# Shaping a nanobody around a tyrosine loop of a DUF3768 protein

A tyrosine, set between a proline and a leucine on a loop flanked by acidic residues, marked the site on the target, a DUF3768 domain-containing protein from Chromobacterium. The binder was a nanobody (VHH). All structures and binding outcomes here came from computational prediction, not measurement.

Target sequence: MNQLRTAELNDQLRAGLPFSTPGLGQVCCTPGFNALADPDRFFTAVRDFSVFQIGNDPYLEHDFGQVEIDGDTVFWKIDYYALDGEQGSAAPWDATQTRRVLTLMLAEEY

Starting nanobody: DVQLQESGGGLVQAGGSLRLSCAASGSTLPLHRAGWWRQAPGKEREFVARIGDGGITYLADSVKGRFTISIDSAENTLALQMNRLKPEDTAVYYCFAMLRSVYWGQGTQVTVSS

Predicted complex (target, then binder):
Amino acid sequence: MNQLRTAELNDQLRAGLPFSTPGLGQVCCTPGFNALADPDRFFTAVRDFSVFQIGNDPYLEHDFGQVEIDGDTVFWKIDYYALDGEQGSAAPWDATQTRRVLTLMLAEEY
Amino acid sequence: DVQLQESGGGLVQAGGSLRLSCAASGSTLPLHRAGWWRQAPGKEREFVARIGDGGITYLADSVKGRFTISIDSAENTLALQMNRLKPEDTAVYYCFAMLRSVYWGQGTQVTVSS
């Protein structure tokens, strides 16, 4: 099922945090995220995030979520672009046609 | 506080059409990642359709070719056009939107009579 494959690819990109995964996608961190005192705790929490349900993951793609540590809330999301980088991907389940971007940001930056 | 409200449900004969709308209030963020789930009596919830950034859509196989999903940016509303309705489409339809959190509407009943 395309949603299962998309979720697998998204999980692979998250598993590589804080590094981009060649052939799959890149990681971007916002200025607010970069200003956090201990960003490694958030990288670990996003890598380990596994509490996906219909209520918080309505696409079934594992493509967005939140983690909170010590009063700081980090929002993360994965966007799918076509290889031209301008349009959305028509086939997120196919890494050869998709340029995936995982962004970590403070919730107020979204 | 963000609230989603569905409208446009009702009773329709098989082969007919309905257009559902989902309006967002309490948020200044434009809808850009949103969709529909449905639940028939005694059944598990079923994904129907979603639209994401760039207008890229995905529809469940059971409705592909019959349903169309869109966002009206000016009115900040999500729409589901349902054509060639079948009795199997009878369900409560729930809209959702992925903004800073995931928000859900309370549902609108669609009943398709044979």
């Amino acid at each position: 099922m395309n949603q299962l494959r998309t979720a697998e690819l998204n999980d692979q990109l998250r598993a590589g945090l804080p590094f981009s995964t060649p052939g799959l996608g890149q990681v971007c961190c916002t200025p607010g995220f970069n200003a956090l005192a201990d960003p490694d705790r958030f990288f670990t929490a996003v890598r380990d995030f596994s509490v996906f349900q219909i209520g918080n993951d309505p696409y079934l793609e594992h493509d967005f979520g939140q983690v909170e540590i010590d009063g700081d809330t980090v929002f993360w999301k994965i966007d799918y672009y076509a290889l031209d980088g301008e349009q959305g991907s028509a086939a997120p389940w196919d890494a050869t046609q998709t340029r995936r971007v995982l962004t970590l940001m403070l919730a107020e930056e979204y | 506080d963000v609230q989603l409200q569905e409208s446009g449900g009702g009773l329709v004969q098989a082969g007919g059409s309905l257009r559902l709308s989902c309006a967002a209030s309490g948020s200044t963020l434009p809808l850009h990642r949103a969709g529909w789930w449905r639940q028939a009596p005694g059944k598990e919830r079923e994904f129907v359709a979603r639209i994401g950034d760039g207008g890229i859509t995905y529809l469940a196989d059971s409705v592909k070719g019959r349903f169309t999903i869109s966002i009206d940016s000016a009115e900040n509303t999500l729409a589901l056009q349902m054509n060639r309705l079948k009795p199997e489409d009878t369900a409560v339809y729930y809209c959702f939107a992925m903004l800073r959190s995931v928000y859900w509407g309370q549902g609108t009943q669609v009943t398709v009579s044979s």

Numbering runs sequentially along each chain, without an antibody scheme.

In the starting model, the binder's R50, F96 and M98 surrounded that tyrosine, target Y59. Binder W37, V102 and W104 covered the nearby stretch from target I54 to L60, while binder R33 and R50 formed salt bridges with target D63 and E61, respectively. Each round made substitutions in the baseline, the best design so far, and was judged against it.

## Round 1: L99->M

Scoring L99->M suggested essentially unchanged binding to the target. In CDR3, the leucine had only grazed target F64 and Y110, and the similarly sized, more flexible methionine did the same. The starting design remained the baseline.

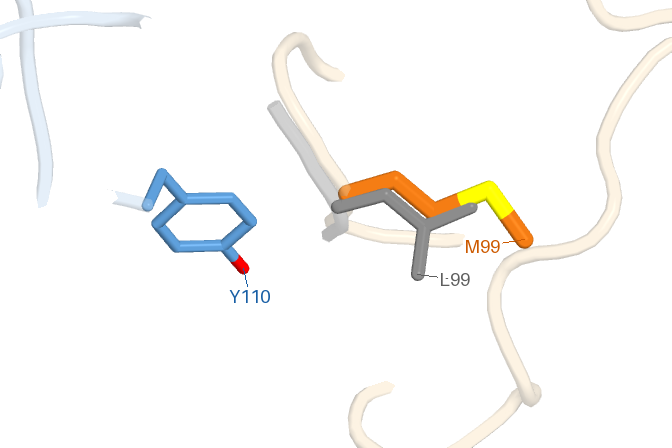
L99->M near target Y110, with the old side chain in gray, the new one in orange and target residues in blue. These views use one predicted model apiece and draw its polar contacts as dashes; the text counts only contacts that most of the models share.

## Round 2: R33->M and R100->T

With R33->M and R100->T, the binder was predicted to hold the target less firmly. R33 in CDR1 had paired with target D63, and R100 in CDR3 had rested against target Y110. Methionine cannot form a salt bridge and threonine has little reach, so either could have mattered. The variant could not be placed reliably and was dropped.

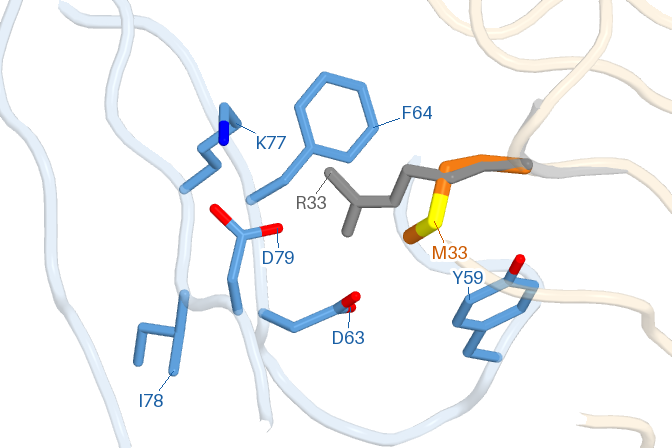
R33->M, overlaid on the baseline pose, near target Y59, D63 and D79.

## Round 3: F96->Y and R100->H

For the variant with F96->Y and R100->H, predicted binding deteriorated. F96 in CDR3 had lain against target P58 and Y59, and R100 against target Y110. The pair added a hydroxyl at one contact and shortened the side chain at the other, but with no dependable model their effects could not be separated. Neither was kept.

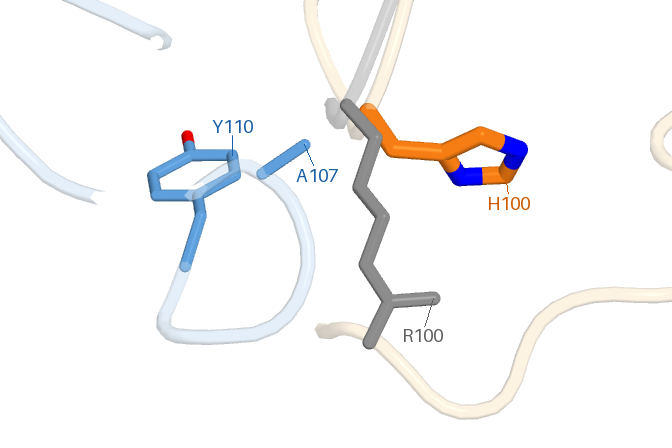
R100->H, overlaid on the baseline pose, near target A107 and Y110.

## Round 4: F96->Y

Scoring F96->Y alone also suggested poorer binding, and it was discarded. This substitution could therefore account for the previous result without help from R100->H. The binding geometry was again uncertain, but the space by target P58 and Y59 may have lacked room or a hydrogen-bond partner for the hydroxyl.

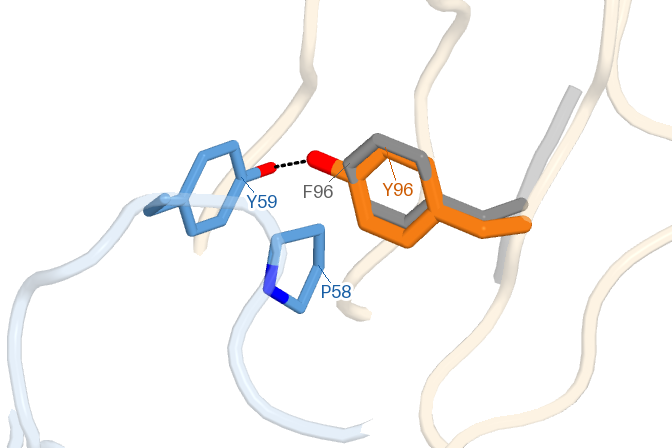
F96->Y beside target P58 and Y59.

## Round 5: L99->A

With L99->A, the modelled binder held the target much more firmly. Alanine, like leucine, made only glancing contact with target F64 and Y110, so local contacts did not explain the gain.

The differences lay elsewhere. Binder F47 met target M1 and Q3, and binder Y58 hydrogen-bonded to the backbone of target S89. Meanwhile, binder I51 and W104 lost their hydrogen bonds to target Y59 and G55, and binder R100 left target Y110. The nanobody may have settled at a slightly different angle. This variant became the baseline.

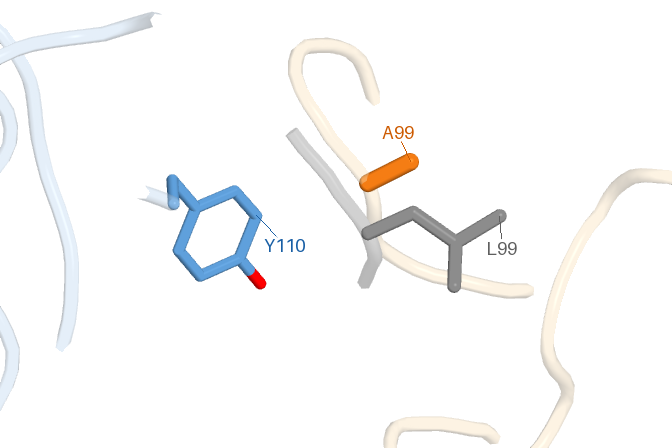
L99->A near target Y110.

## Round 6: Y58->D and A99->V

For the variant with Y58->D and A99->V, expected binding deteriorated sharply. Binder Y58 in CDR2 had bonded to the target's S89 backbone and leaned on its P92, whereas A99 had hardly engaged the target. Aspartate lacks tyrosine's ring and reach, making it the likelier cause, though valine's part was not isolated. No convincing complex emerged, and both were dropped.

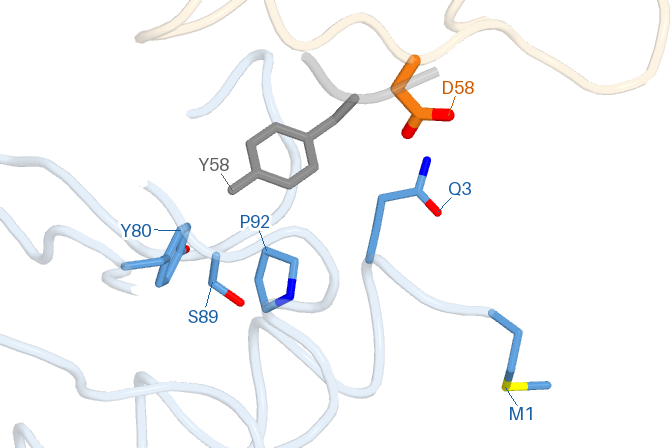
Y58->D near target Y80, S89 and P92.

## Round 7: R33->D

Scoring R33->D suggested much poorer binding, with no trustworthy placement on the target. In the baseline, the arginine had a salt bridge with target D63 and a hydrogen bond to target Y110. Reversing its charge probably turned attraction into repulsion at this acidic patch, so R33 stayed.

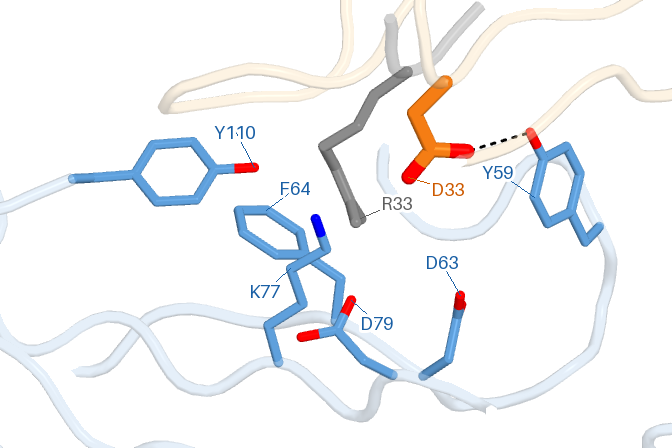
R33->D near target D63, D79 and Y110.

## Round 8: Y58->E

With Y58->E, the binder was predicted to hold the target far less firmly, and its position became uncertain. Glutamate reaches farther than aspartate, but it offers no ring to target P92 and cannot donate a hydrogen bond to a backbone carbonyl. Either shortfall could explain why it failed to replace the tyrosine, which was retained.

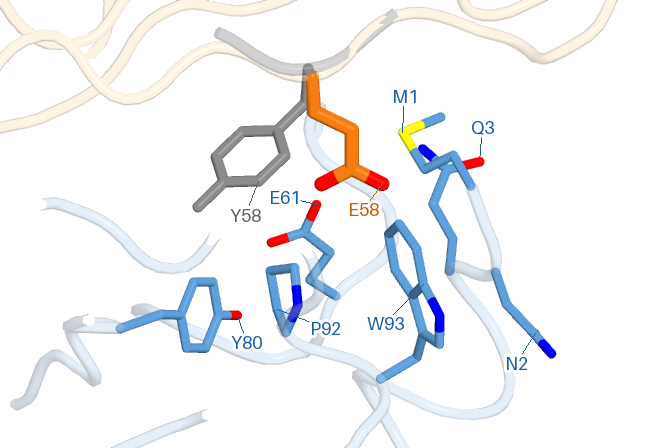
Y58->E, overlaid on the baseline pose, near target E61, Y80 and P92.

## Round 9: R50->K

For the R50->K variant, predicted binding fell steeply. R50 in CDR2 had both lain against target Y59 and formed a salt bridge with target E61. Lysine kept the charge, yet yielded no well-defined complex. Arginine's longer reach and flat guanidinium group may have been needed to serve both partners, and it stayed.

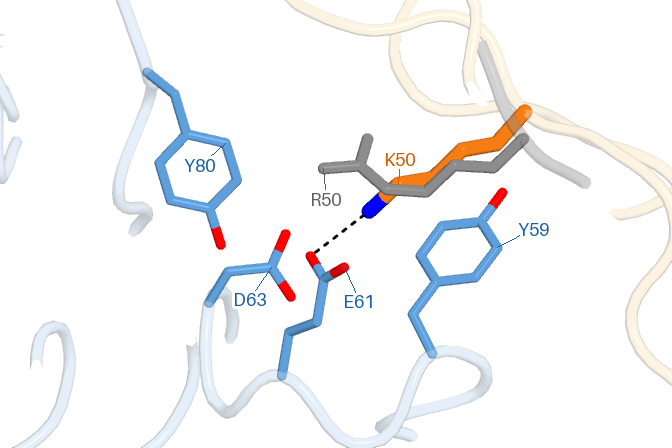
R50->K near target Y59 and E61.

## Round 10: R50->M

Scoring R50->M likewise suggested much poorer binding, without a reliable geometry. Methionine could in principle cover target Y59, but could not pair with target E61. Together with the lysine result, this implied that neither charge nor a long nonpolar chain sufficed alone. The baseline stood.

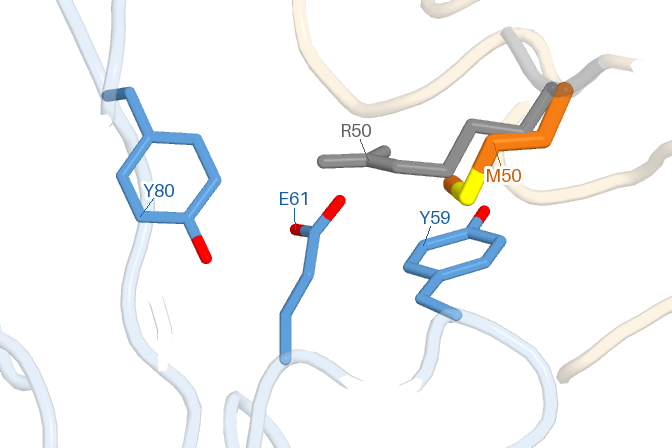
R50->M, overlaid on the baseline pose, near target Y59, E61 and Y80.

## Round 11: R50->I and Y58->R

With R50->I and Y58->R, the binder was expected to hold the target far less firmly. The pair removed both the arginine serving target Y59 and E61 and the tyrosine serving target S89 and P92. An arginine elsewhere in CDR2 apparently did not compensate, although the unresolved placement left each substitution's share unknown. Both were dropped.

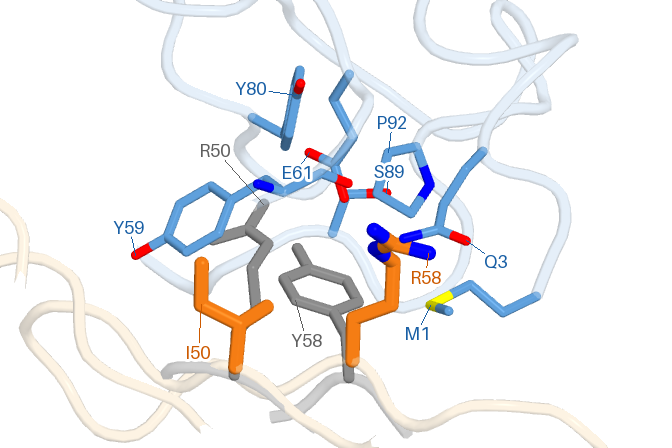
R50->I and Y58->R, overlaid on the baseline pose, near target Y59, E61, S89 and P92.

## Round 12: D53->V and A99->F

For the variant with D53->V and A99->F, predicted binding improved greatly. Binder D53 in CDR2 had hydrogen-bonded to the backbone of target Y80, but sat close to the like charge of target D79. Valine removed that pairing, nestled against target D79, Y81 and G88, and made a backbone-to-backbone hydrogen bond with that glycine. At binder position 99, phenylalanine rested against target Y110, which alanine had only brushed.

Binder R33 traded its hydrogen bond to target Y110 for an added salt bridge with target D79. Binder I51 and R100 regained their contacts with target Y59 and Y110, while binder D61 lost a hydrogen bond to target M1. Charge relief and better packing were both plausible causes, and neither substitution was tested alone. The pair entered the baseline.

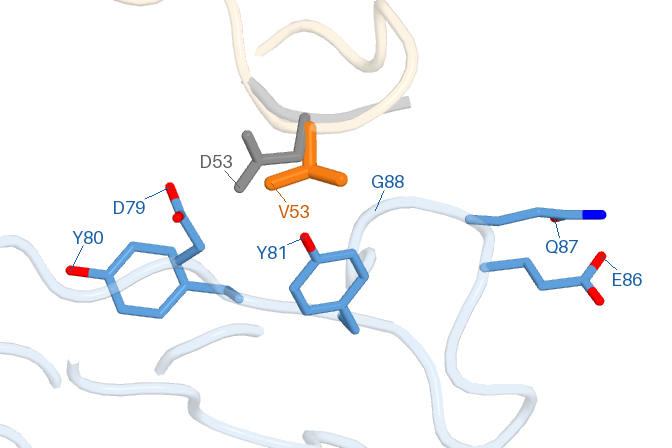
D53->V near target D79, Y80, Y81 and G88.

## Round 13: F96->W and F99->Y

Scoring F96->W with F99->Y suggested much poorer binding, and gave no credible complex. Tryptophan enlarged the ring facing target P58 and Y59, while tyrosine added a hydroxyl to the ring facing target Y110. Crowding at binder position 96 would agree with round 4, but F99->Y could also have contributed. Both phenylalanines stayed.

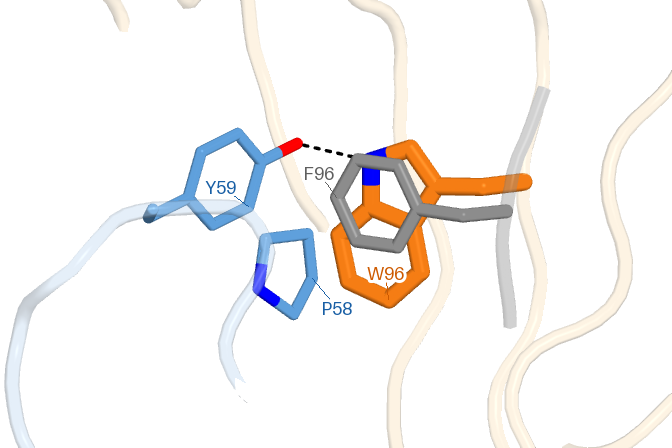
F96->W beside target P58 and Y59.

## Round 14: R100->L

With R100->L, the modelled binder held the target about as firmly. The arginine had lain against target F75 and Y110 and hydrogen-bonded to the backbone of target A107. Leucine lost that bond but touched all of these residues, suggesting that nonpolar contact could do the job. With no clear gain, it was not adopted.

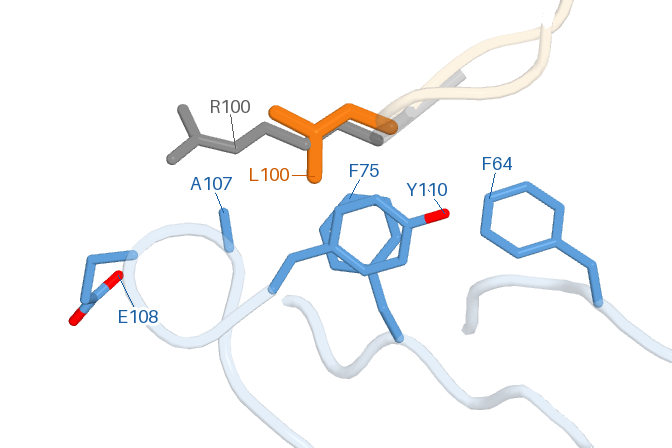
R100->L near target F75, A107 and Y110.

## Round 15: R100->K

For the R100->K variant, binding probably persisted unchanged. Lysine reproduced both the contacts with target F75 and Y110 and the bond to target A107's backbone. Unlike binder position 50, this position appeared not to need arginine's particular shape. The baseline stayed as it was.

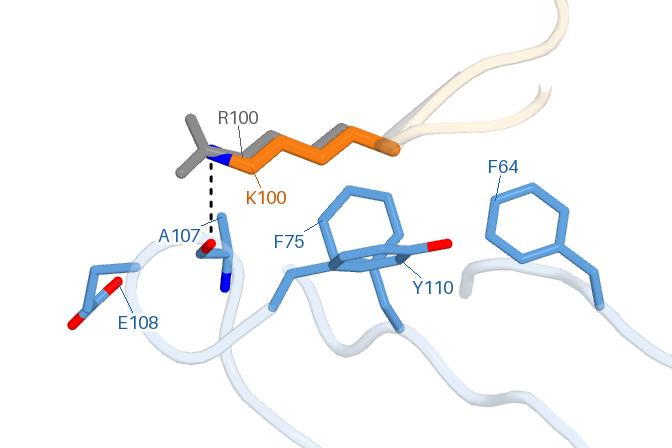
R100->K near target F75, A107 and Y110.

## Round 16: F96->Y and M98->Y

Scoring F96->Y with M98->Y suggested far poorer binding, and neither was kept. M98 in CDR3 had fitted among target P58, Y59 and F64, next to binder F96. A rigid ring may have crowded that space, but the placement was unreliable and F96->Y had already been unfavorable alone, so M98->Y could not be judged separately.

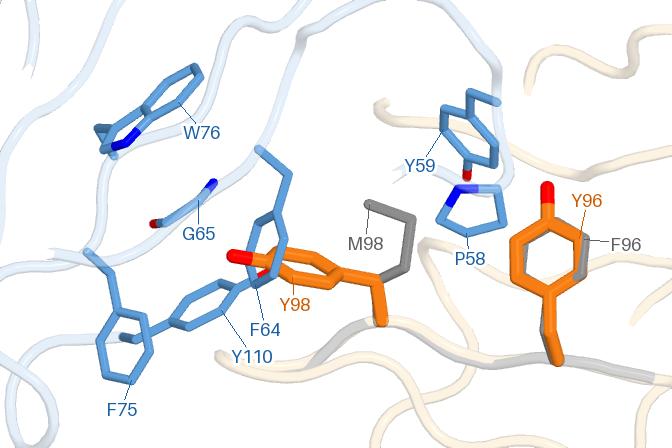
F96->Y and M98->Y, overlaid on the baseline pose, near target P58, Y59 and F64.

## Round 17: Y58->V

With Y58->V, the binder was predicted to hold the target much less firmly. Valine touched target Q3 but lost the tyrosine's contacts with target S89 and P92. Binder F47 also left target M1, and binder V53 left target Y81 and G88. New contacts from binder I56 to target S89 and from binder R100 to target Y110's backbone did not make up the difference. The tyrosine, which seemed to steady this side of the interface, stayed.

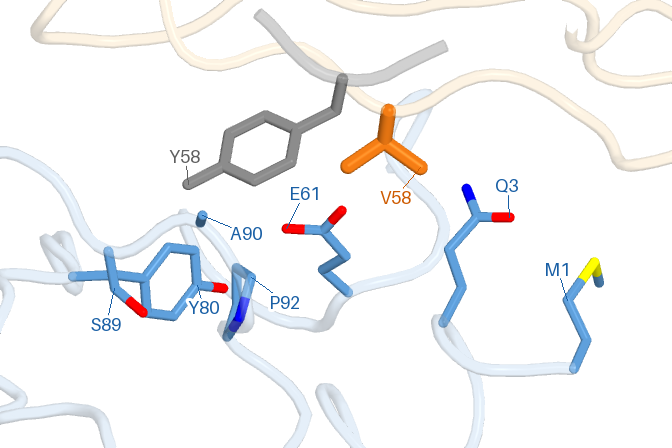
Y58->V near target Q3, S89 and P92.

## Round 18: V53->Y

For the V53->Y variant, predicted binding deteriorated. Tyrosine still touched target Y81 and G88, but lost the contact with target D79 and the backbone bond to target G88, while binder I56 slipped off target A90. The larger ring may have kept CDR2 from approaching as closely. Valine was retained.

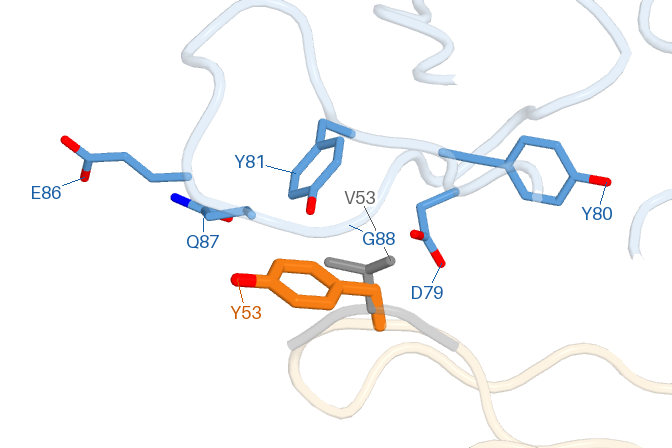
V53->Y near target D79, Y81 and G88.

## The final design

The best design was the one from round 12, which differed from the start by D53->V and L99->F. Its interface was confidently modelled, and its predicted binding was far better than the starting nanobody's.

Final nanobody: DVQLQESGGGLVQAGGSLRLSCAASGSTLPLHRAGWWRQAPGKEREFVARIGVGGITYLADSVKGRFTISIDSAENTLALQMNRLKPEDTAVYYCFAMFRSVYWGQGTQVTVSS

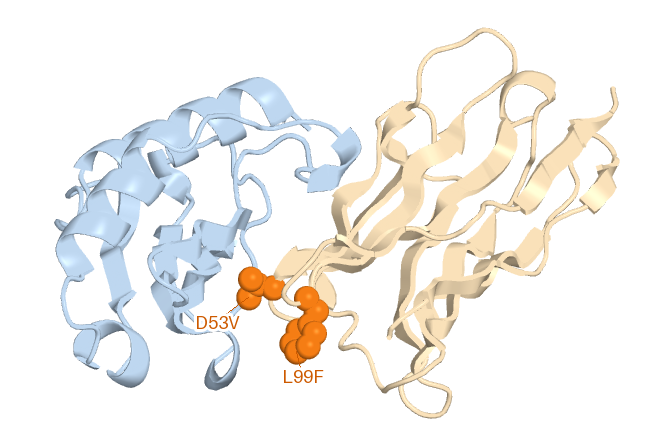
The final complex, with the target in pale blue, the binder in pale orange and the side chains that differ from the start as orange spheres.

## What this target wanted from a binder

The predictions favored close nonpolar contact around target P58 and Y59, supplied by binder F96 and M98 and extended by W37, V102 and W104, the last three untested. Every variant with a larger or more polar ring at binder position 96 fared worse.

On the acidic surface, they favored arginine at binder position 33, facing target D63 and D79, and at position 50, serving target Y59 and E61, where even lysine fell short. Binder position 58 did best as tyrosine, reaching target S89 and P92. Position 53 did best with a compact, uncharged valine, though that arrived together with F99.

The region by target Y110 was more tolerant. Binder position 99 appeared in improved designs as both alanine and phenylalanine, and position 100 accepted arginine, lysine or leucine. The predictions argued mainly against acidic side chains near the target's carboxylates, against replacing binder R50 or Y58, and against extra bulk at binder positions 53 and 96.